Client: The target is the sigma 54 modulation protein/ribosomal protein S30EA from Tolumonas: MLIEITSKIIDVTPSIREYVVSKFEKLERMQVPMISPHVYVGKEGERYVIEAKIQIPFGKLFAEAEHEDLHAAINALEQKLERQIIRHIHRPDARRHRDVQRQNSMTAMF

The starting nanobody, numbered sequentially along its chain, is: QVQLVESGGGLVQAGGSLRLSCAASGFNIDDSRQAWYRQAPGKEREWVAAIGGYDGSLRYADSVKGRFTISRDNAKNTVYLQMNSLKPEDTAVYYCNVRIWNDDGRWGDYWGQGTQVTVSA

Folding the sequences together gives this model.
């Protein structure tokens, strides 16, 4: 899975990248295509803040999490994204029937 | 283009109040984290408060907790910082901040030009 990870306050090491990718691969197994996931790592005082923006069919996901430990922040981010995916799957989907405009719509990939 | 314009700074006596505004243009604040930072002369920029994009969670630095309130008005695309019980130590230039994933495939880290807050003893 290709994930864009950006930070101005840490070096995004291969170990950190692999950890983020492993968490997003767990989310991908939930059968909702994730298009161009984007992750930013920043700080609020002594705490890491991690933000993600992801396009999905008929919507987008945005999550943020903060923790003093970076791995814990990544875990919390994944859990928040998981909850949003679960809500998306169970949402009544009137938009699928009305969403024929490709220029203003997310690609349906179910 | 993304722009952030702070206003509402000024000179106030200790114990007073000010309300800062950050008018945003070029994006919607609905799904983005917004934050306030400040920088006093000779010090590094420090985080003050944040409001979460998705969950609207409110977070504050310990030095301002209980005195400052961050809020936003999505219809006006504006973020606020209500500052009560101001102290001389709150004297700084206050900046608002957002991060946006741009069409050029990069995260943009946007700051306003800042608004001066001066608290006299």
């Amino acid at each position: 899975m290709l994930i864009e990870i950006t930070s101005k306050i840490i070096d995004v090491t291969p170990s950190i990248r692999e950890y983020v990718v492993s968490k997003f691969e767990k989310l991908e197994r939930m059968q909702v295509p994730m298009i161009s996931p984007h992750v930013y790592v920043g700080k609020e005082g002594e705490r890491y803040v991690i933000e993600a923006k992801i396009q999905i069919p008929f919507g987008k996901l945005f999550a943020e999490a903060e923790h003093e430990d970076l791995h814990a922040a990544i875990n919390a981010l994944e859990q928040k994204l998981e909850r949003q995916i679960i809500r998306h799957i169970h949402r009544p989907d009137a938009r699928r029937h009305r969403d024929v405009q490709r220029q203003n719509s997310m690609t349906a990939m179910f | 283009q993304v722009q952030l314009v702070e206003s509402g700074g000024g000179l106030v006596q200790a114990g007073g109040s000010l309300r800062l505004s950050c008018a945003a243009s070029g994006f919607n604040i609905d799904d983005s984290r917004q934050a306030w930072y400040r920088q006093a002369p000779g010090k590094e920029r420090e985080w003050v408060a944040a409001i979460g994009g998705y969950d609207g969670s409110l977070r504050y630095a310990d030095s301002v907790k209980g005195r400052f309130t961050i809020s936003r008005d999505n219809a006006k695309n504006t973020v606020y910082l209500q500052m009560n019980s101001l102290k001389p130590e709150d004297t700084a230039v206050y900046y608002c901040n957002v991060r946006i994933w741009n069409d050029d495939g990069r995260w943009g880290d946007y700051w306003g030009q800042g608004t001066q807050v001066t608290v006299s003893a």

Consultant: Every structure and outcome here is computed, and none has been confirmed by experiment.

Client: Would proline in place of Trp107, in CDR3, be a step backward for this binder?

Consultant: No, it is a predicted step forward, and becomes the template, the design to beat. The tryptophan lies against the target's Thr6, His38, Val39, Tyr40 and Lys53, hydrogen bonding to the Val39 backbone. Proline keeps only Thr6, His38 and Tyr40, but the binder's Trp101 gains contact with the target's Tyr40 and a hydrogen bond to Glu51. A smaller, stiffer residue may let the loop settle better.

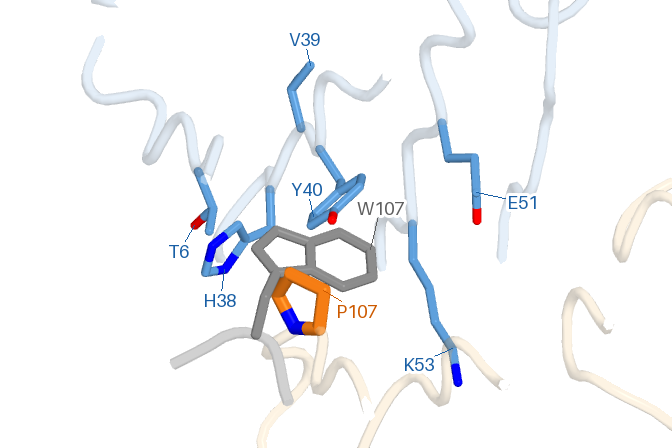
Proline (orange) in place of Trp107 (gray), with target residues in blue, including Thr6, His38 and Tyr40. Throughout, dashed lines are the polar contacts of just the one model drawn; a bond that most other predictions lack is treated as absent in the text.

Client: Does tyrosine in place of Arg59, in CDR2, leave binding intact?

Consultant: No, predicted binding is badly impaired. The arginine forms salt bridges with the target's Glu44 and Glu64 and rests against Glu66. The variant has no reliable placement, probably because a neutral ring cannot balance this acidic cluster.

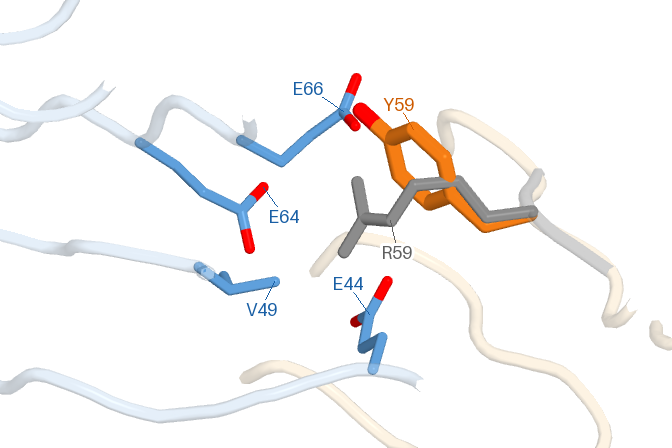
Tyrosine in place of Arg59, overlaid on the template's pose, with target Glu44, Glu64 and Glu66.

Client: Would you expect glutamate in place of Arg99, in CDR3, to destabilise the complex?

Consultant: Yes, it is likely destabilised severely. Arg99 pairs with the target's Glu51, and both packs against and hydrogen bonds to Tyr40. The variant's position is uncertain, but reversing the charge would turn attraction to Glu51 into repulsion.

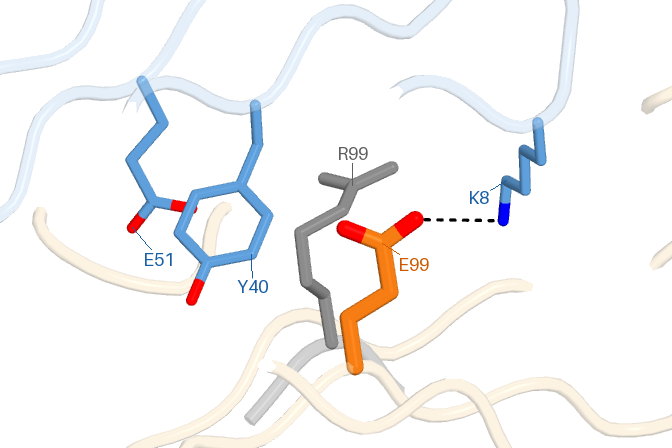
Glutamate in place of Arg99, with target Lys8, Tyr40 and Glu51.

Client: Would arginine in place of Ala50 in CDR2, tyrosine in place of Arg99 and isoleucine in place of Trp101 be a step backward?

Consultant: Yes, a long one in the prediction. Ala50 only grazes the target's Glu44, but Trp101 spreads over its His38, Tyr40, Glu51, Ala52, Lys53 and Phe62. No dependable binding arrangement emerges. Losing that broad ring and the charge of Arg99 could both matter, though the effects cannot be separated.

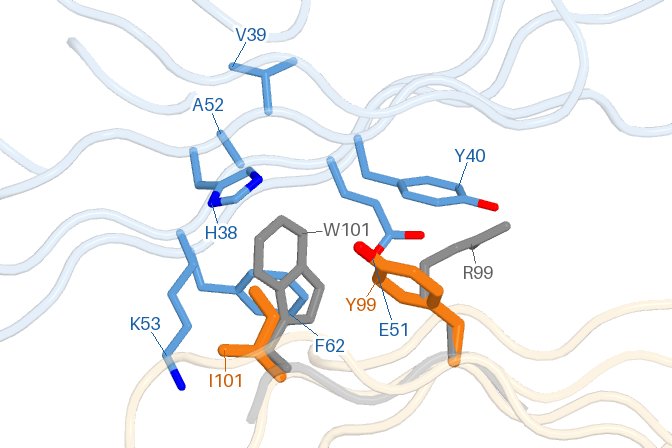
Isoleucine in place of Trp101 and tyrosine in place of Arg99, overlaid on the template's pose, with target His38, Tyr40, Glu51 and Phe62.

Client: Does glycine in place of Tyr54, in CDR2, leave binding intact?

Consultant: Yes, predicted binding is essentially untouched, and the template stays. The ring covers the target's Phe62, Ala63 and Glu64, whereas glycine only brushes Phe62 and Glu64. New backbone hydrogen bonds may compensate, from the binder's Gly53, Asn102 and Asp103 to the target's Glu64, Lys53 and Gln55 respectively.

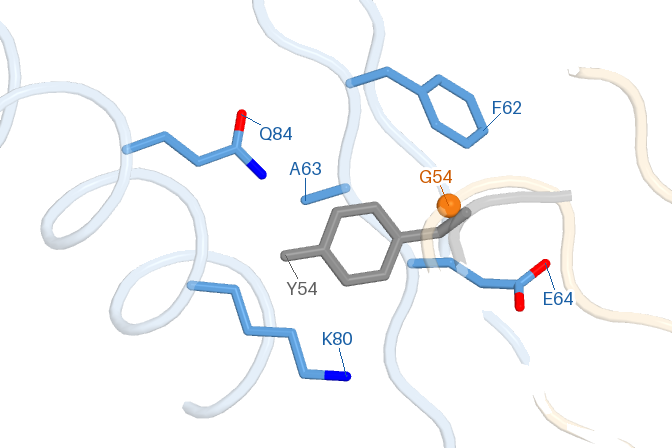
Glycine in place of Tyr54, with target Phe62, Ala63 and Glu64.

Client: Would you expect glycine in place of Tyr54, glutamine in place of Arg106 and methionine in place of Pro107 to destabilise the complex?

Consultant: No, stability likely stays the same, so none is kept. Glutamine gives up the arginine's contact with the target's His38, and methionine touches only Tyr40. The backbone bonds to the target's Glu64 and Lys53 appear again, perhaps offsetting those losses.

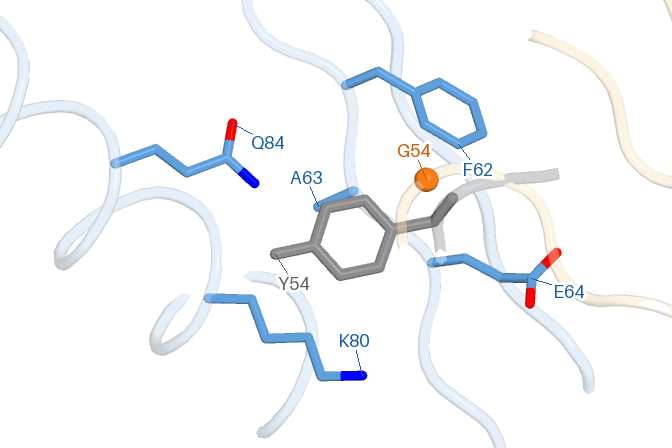
Glycine in place of Tyr54 in the combined variant, with target Phe62, Ala63 and Glu64.

Client: Would asparagine in place of Gly53, in CDR2, be a step backward?

Consultant: No, it is a step forward in the prediction and becomes the template. Glycine hardly reaches the target's Phe62 and Glu64, while asparagine sits against the Phe62 ring. That added packing plausibly outweighs the binder's Trp101 losing touch with the target's Ala52.

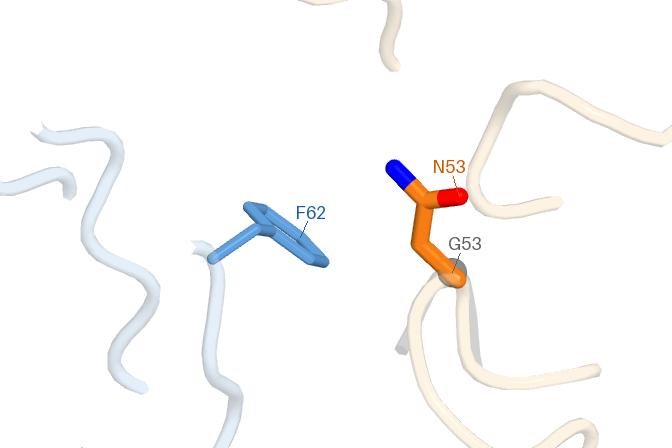
Asparagine in place of Gly53, with target Phe62.

Client: Do serine in place of Gly52, serine in place of Gly108 and glutamate in place of Asp109 leave binding intact?

Consultant: Yes, and predicted binding improves, so all three enter the template. In CDR2, Ser52 turns a glancing contact with the target's Glu64 into a hydrogen bond. In CDR3, position 108 makes no lasting contact either way, and Glu109 keeps the aspartate's hydrogen bond to the target's Tyr40. The new bond is a plausible cause, but the credit belongs to the group.

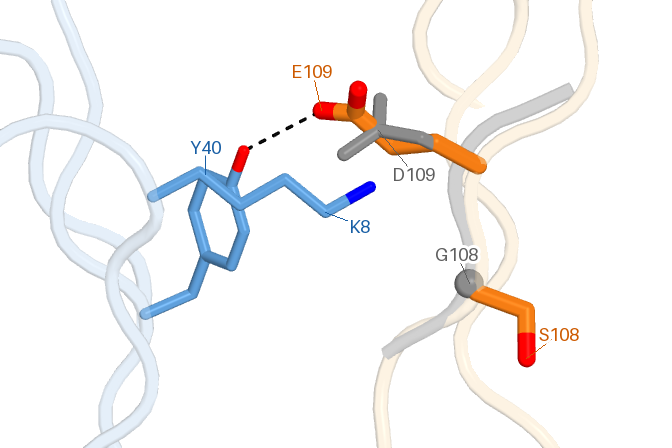
Glutamate in place of Asp109 and serine in place of Gly108, with target Lys8 and Tyr40.

Client: Would you expect phenylalanine in place of Arg99 to destabilise the complex?

Consultant: Yes, the expected loss is large. The ring packs against the target's Tyr40 and Glu51, but offers neither the hydrogen bond nor the salt bridge. The binder's Arg33 switches from the target's Glu44 to Glu51 and Glu64, and its Glu109 from Tyr40 to Lys8. Those new charge pairs apparently cannot replace the arginine.

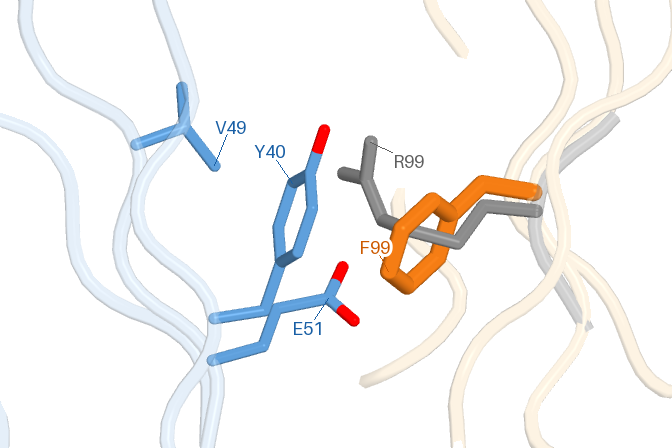
Phenylalanine in place of Arg99, with target Tyr40, Val49 and Glu51.

Client: Would threonine in place of Ser52, histidine in place of Tyr54 and serine in place of Arg99 be a step backward?

Consultant: Yes, predicted binding worsens sharply. In the template, Ser52 bonds to the target's Glu64, and Tyr54 now reaches its Lys80 too. The variant cannot be placed with confidence. Losing Arg99 might suffice, given the earlier trials, but the other changes may contribute.

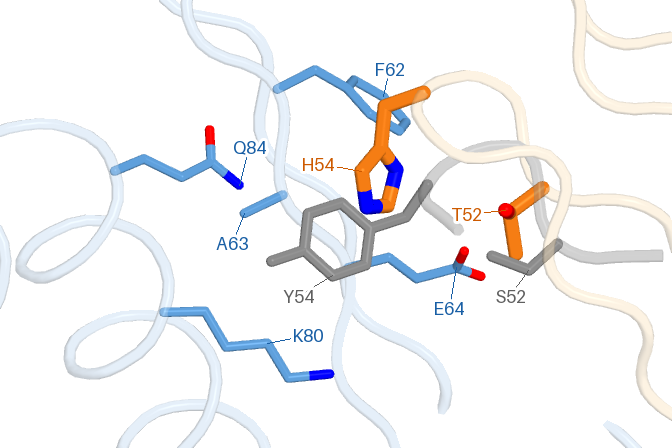
Histidine in place of Tyr54 and threonine in place of Ser52, with target Phe62, Glu64 and Lys80.

Client: Does valine in place of Asn53 leave binding intact?

Consultant: No, it greatly impairs predicted binding. Valine still lies against the target's Phe62, and the binder's Trp101 even regains the target's Ala52, so the contacts do not explain it. Possibly a side chain branching next to the backbone strains a loop that accepts glycine and asparagine.

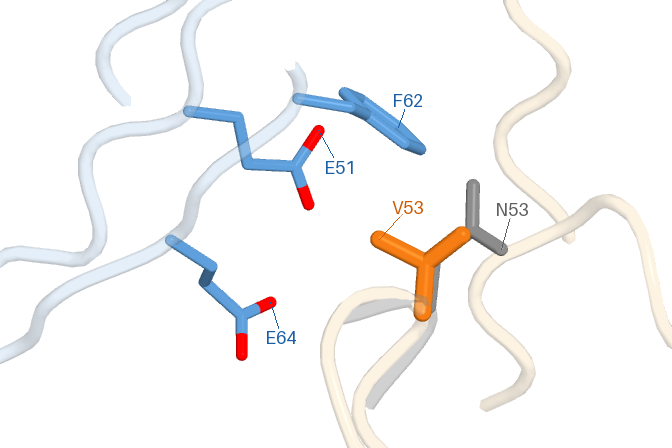
Valine in place of Asn53, with target Glu51, Phe62 and Glu64.

Client: Would you expect isoleucine in place of Asn53, valine in place of Gly105 and aspartate in place of Pro107 to destabilise the complex?

Consultant: Yes, it is likely much less stable. In the template, Gly105 skims the target's His38 and Lys53, and Pro107 rests on Thr6, His38 and Tyr40. The variant has no trustworthy fit. Isoleucine branches as valine does, but added bulk or charge in CDR3 could also be responsible.

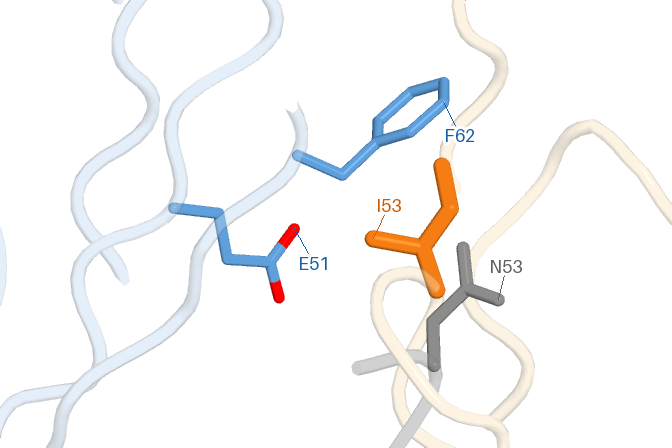
Isoleucine in place of Asn53, with target Glu51 and Phe62.

Client: On the current template, would glycine in place of Tyr54 be a step backward?

Consultant: Yes, this time predicted binding worsens. The tyrosine spans the target's Phe62, Ala63, Glu64 and Lys80, while glycine just grazes Phe62, and the backbone bonds gained earlier do not appear. With the binder's positions 52 and 53 no longer glycine, the loop may be less able to adjust. A neutral change need not stay neutral once its neighbours change.

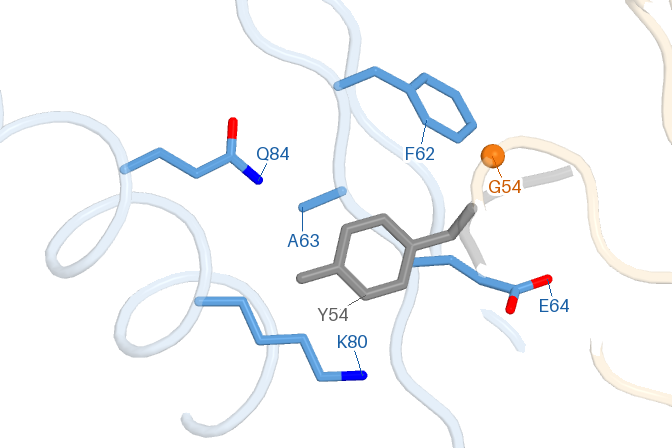
Glycine in place of Tyr54, with target Phe62, Ala63, Glu64 and Lys80.

Client: Does lysine in place of Tyr54 leave binding intact?

Consultant: No, predicted binding suffers heavily. Lysine touches the target's Phe62 and Glu64 and hydrogen bonds to the Phe62 backbone, but loses Ala63 and Lys80. The binder's Arg33 also takes over the salt bridge to the target's Glu64 from Arg59. Since glycine costs less, the added charge may itself upset this arrangement.

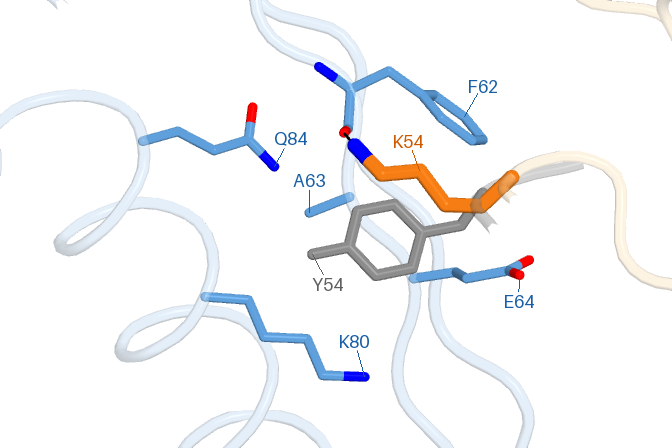
Lysine in place of Tyr54, with target Phe62, Glu64 and Lys80.

Client: Would you expect glycine in place of Arg59, serine in place of Asn102 and tyrosine in place of Arg106 to destabilise the complex?

Consultant: Yes, the prediction is far worse. In the template, Asn102 scarcely meets the target's Lys53, while Arg106 lies against His38 and forms a salt bridge with Glu4. The variant's placement is unresolved. Removing Arg59 from the target's acidic cluster is my main suspect, although this trial does not isolate it.

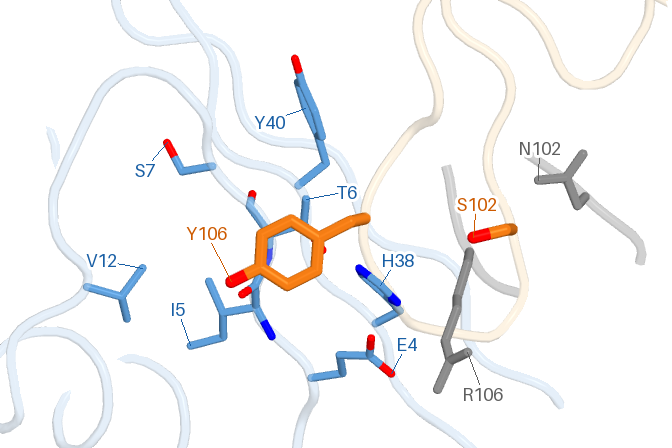
Tyrosine in place of Arg106 and serine in place of Asn102, overlaid on the template's pose, with target Glu4, Thr6, His38 and Tyr40.

Client: Would leucine in place of Asn53 be a step backward?

Consultant: No, the prediction is more like standing still, and asparagine stays. Both lie against the target's Phe62, and both branch one carbon farther out than valine. That suggests shape matters more than polarity here.

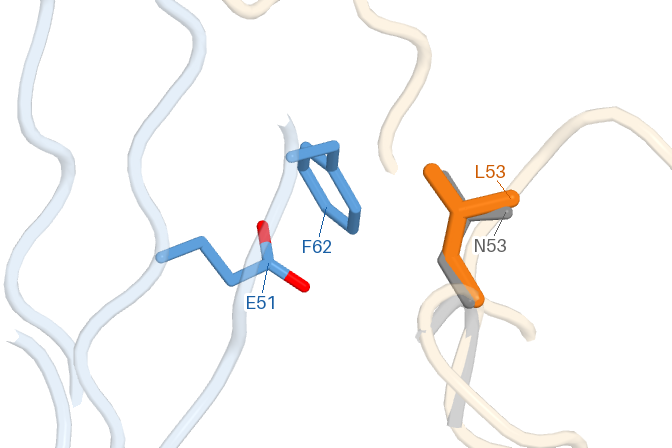
Leucine in place of Asn53, with target Glu51 and Phe62.

Client: Does tyrosine in place of Arg106, on its own, leave binding intact?

Consultant: Yes, expected binding is essentially the same, and the template stands. Tyrosine keeps the packing against the target's Glu4 and His38, trading the salt bridge with Glu4 for a hydrogen bond. This site seems not to need a charge.

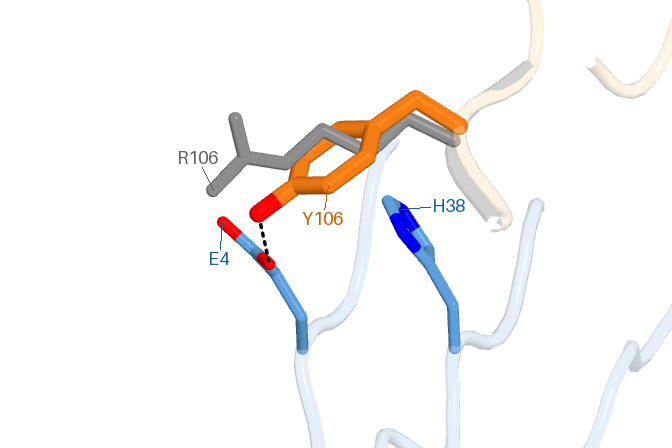
Tyrosine in place of Arg106, with target Glu4 and His38.

Client: Would you expect tyrosine in place of Arg99, serine in place of Asn102 and histidine in place of Arg106 to destabilise the complex?

Consultant: Yes, it is likely destabilised a great deal. Ser102 still grazes the target's Lys53, and His106 bonds to Glu4 and touches His38. Tyr99 keeps the packing and hydrogen bond with the target's Tyr40 but loses the salt bridge to Glu51. That lost charge pair is the likeliest cause, though the changes come together.

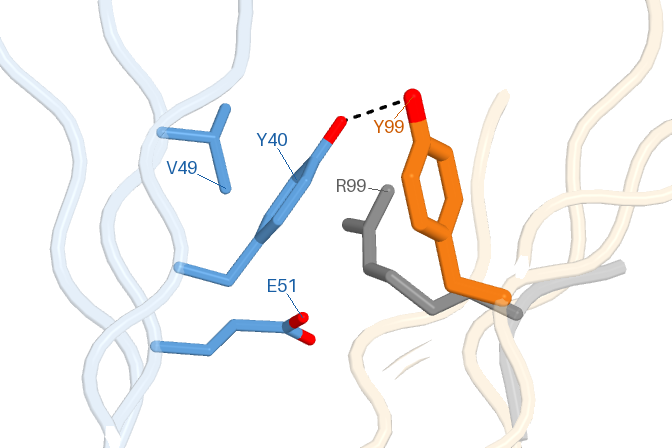
Tyrosine in place of Arg99, with target Tyr40, Val49 and Glu51.

Client: Would phenylalanine in place of Asn53, valine in place of Arg99 and tyrosine in place of Trp101 be a step backward?

Consultant: Yes, predicted binding is far weaker. Asn53 and Trp101 both lie against the target's Phe62, and Arg99 and Trp101 both engage its Tyr40 and Glu51. With all three replaced, no convincing complex emerges. This fits the other losses of Arg99, but says little about either new ring.

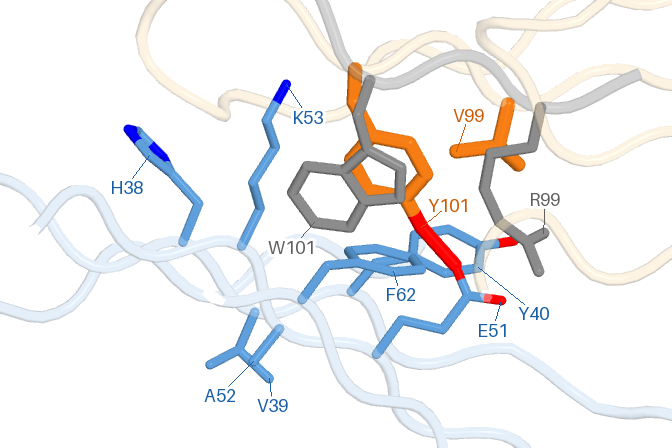
Tyrosine in place of Trp101 and valine in place of Arg99, with target His38, Tyr40, Glu51 and Phe62.

Client: Which design is best overall?

Consultant: The template carrying Ser52, Asn53, Pro107, Ser108 and Glu109. Its predicted binding is far better than the starting nanobody's, and its interface is modelled with confidence. Its sequence is: QVQLVESGGGLVQAGGSLRLSCAASGFNIDDSRQAWYRQAPGKEREWVAAISNYDGSLRYADSVKGRFTISRDNAKNTVYLQMNSLKPEDTAVYYCNVRIWNDDGRPSEYWGQGTQVTVSA

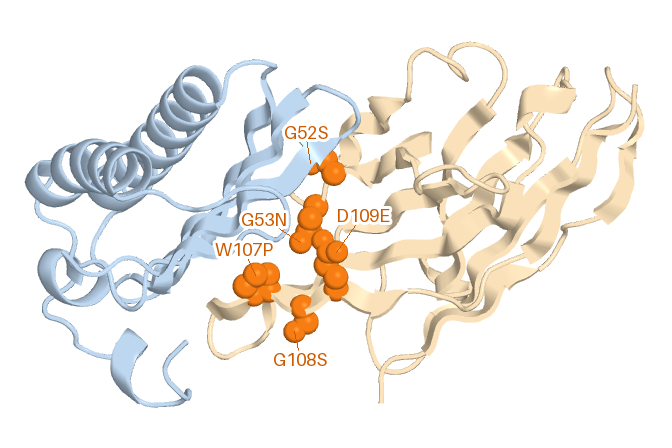
The whole final complex, with the target pale blue, the binder pale orange and side chains that differ from the start as orange spheres.

Client: What does this target want from a binder?

Consultant: The predictions favor positive charge facing its acidic strands. The binder's Arg59 bridges the target's Glu44 and Glu64, and Arg99 pairs with Glu51 while bonding to Tyr40. Every variant lacking either arginine fares far worse. The binder's Arg33 and Trp47 also meet the target's Glu44.

Packing comes from the binder's Trp101, across the target's His38, Tyr40 and Phe62, though it is never changed alone, and from Tyr54, which reaches from the target's Phe62 to Lys80. On the binder, the predictions also favor asparagine or leucine at 53, proline over tryptophan at 107, and Ser52, Ser108 and Glu109 as a set. Position 106 accepts arginine or tyrosine beside the target's Glu4.

They argue against neutral or acidic replacements for Arg59 and Arg99, valine and perhaps isoleucine at 53, lysine at 54, and glycine at 54 in the final loop.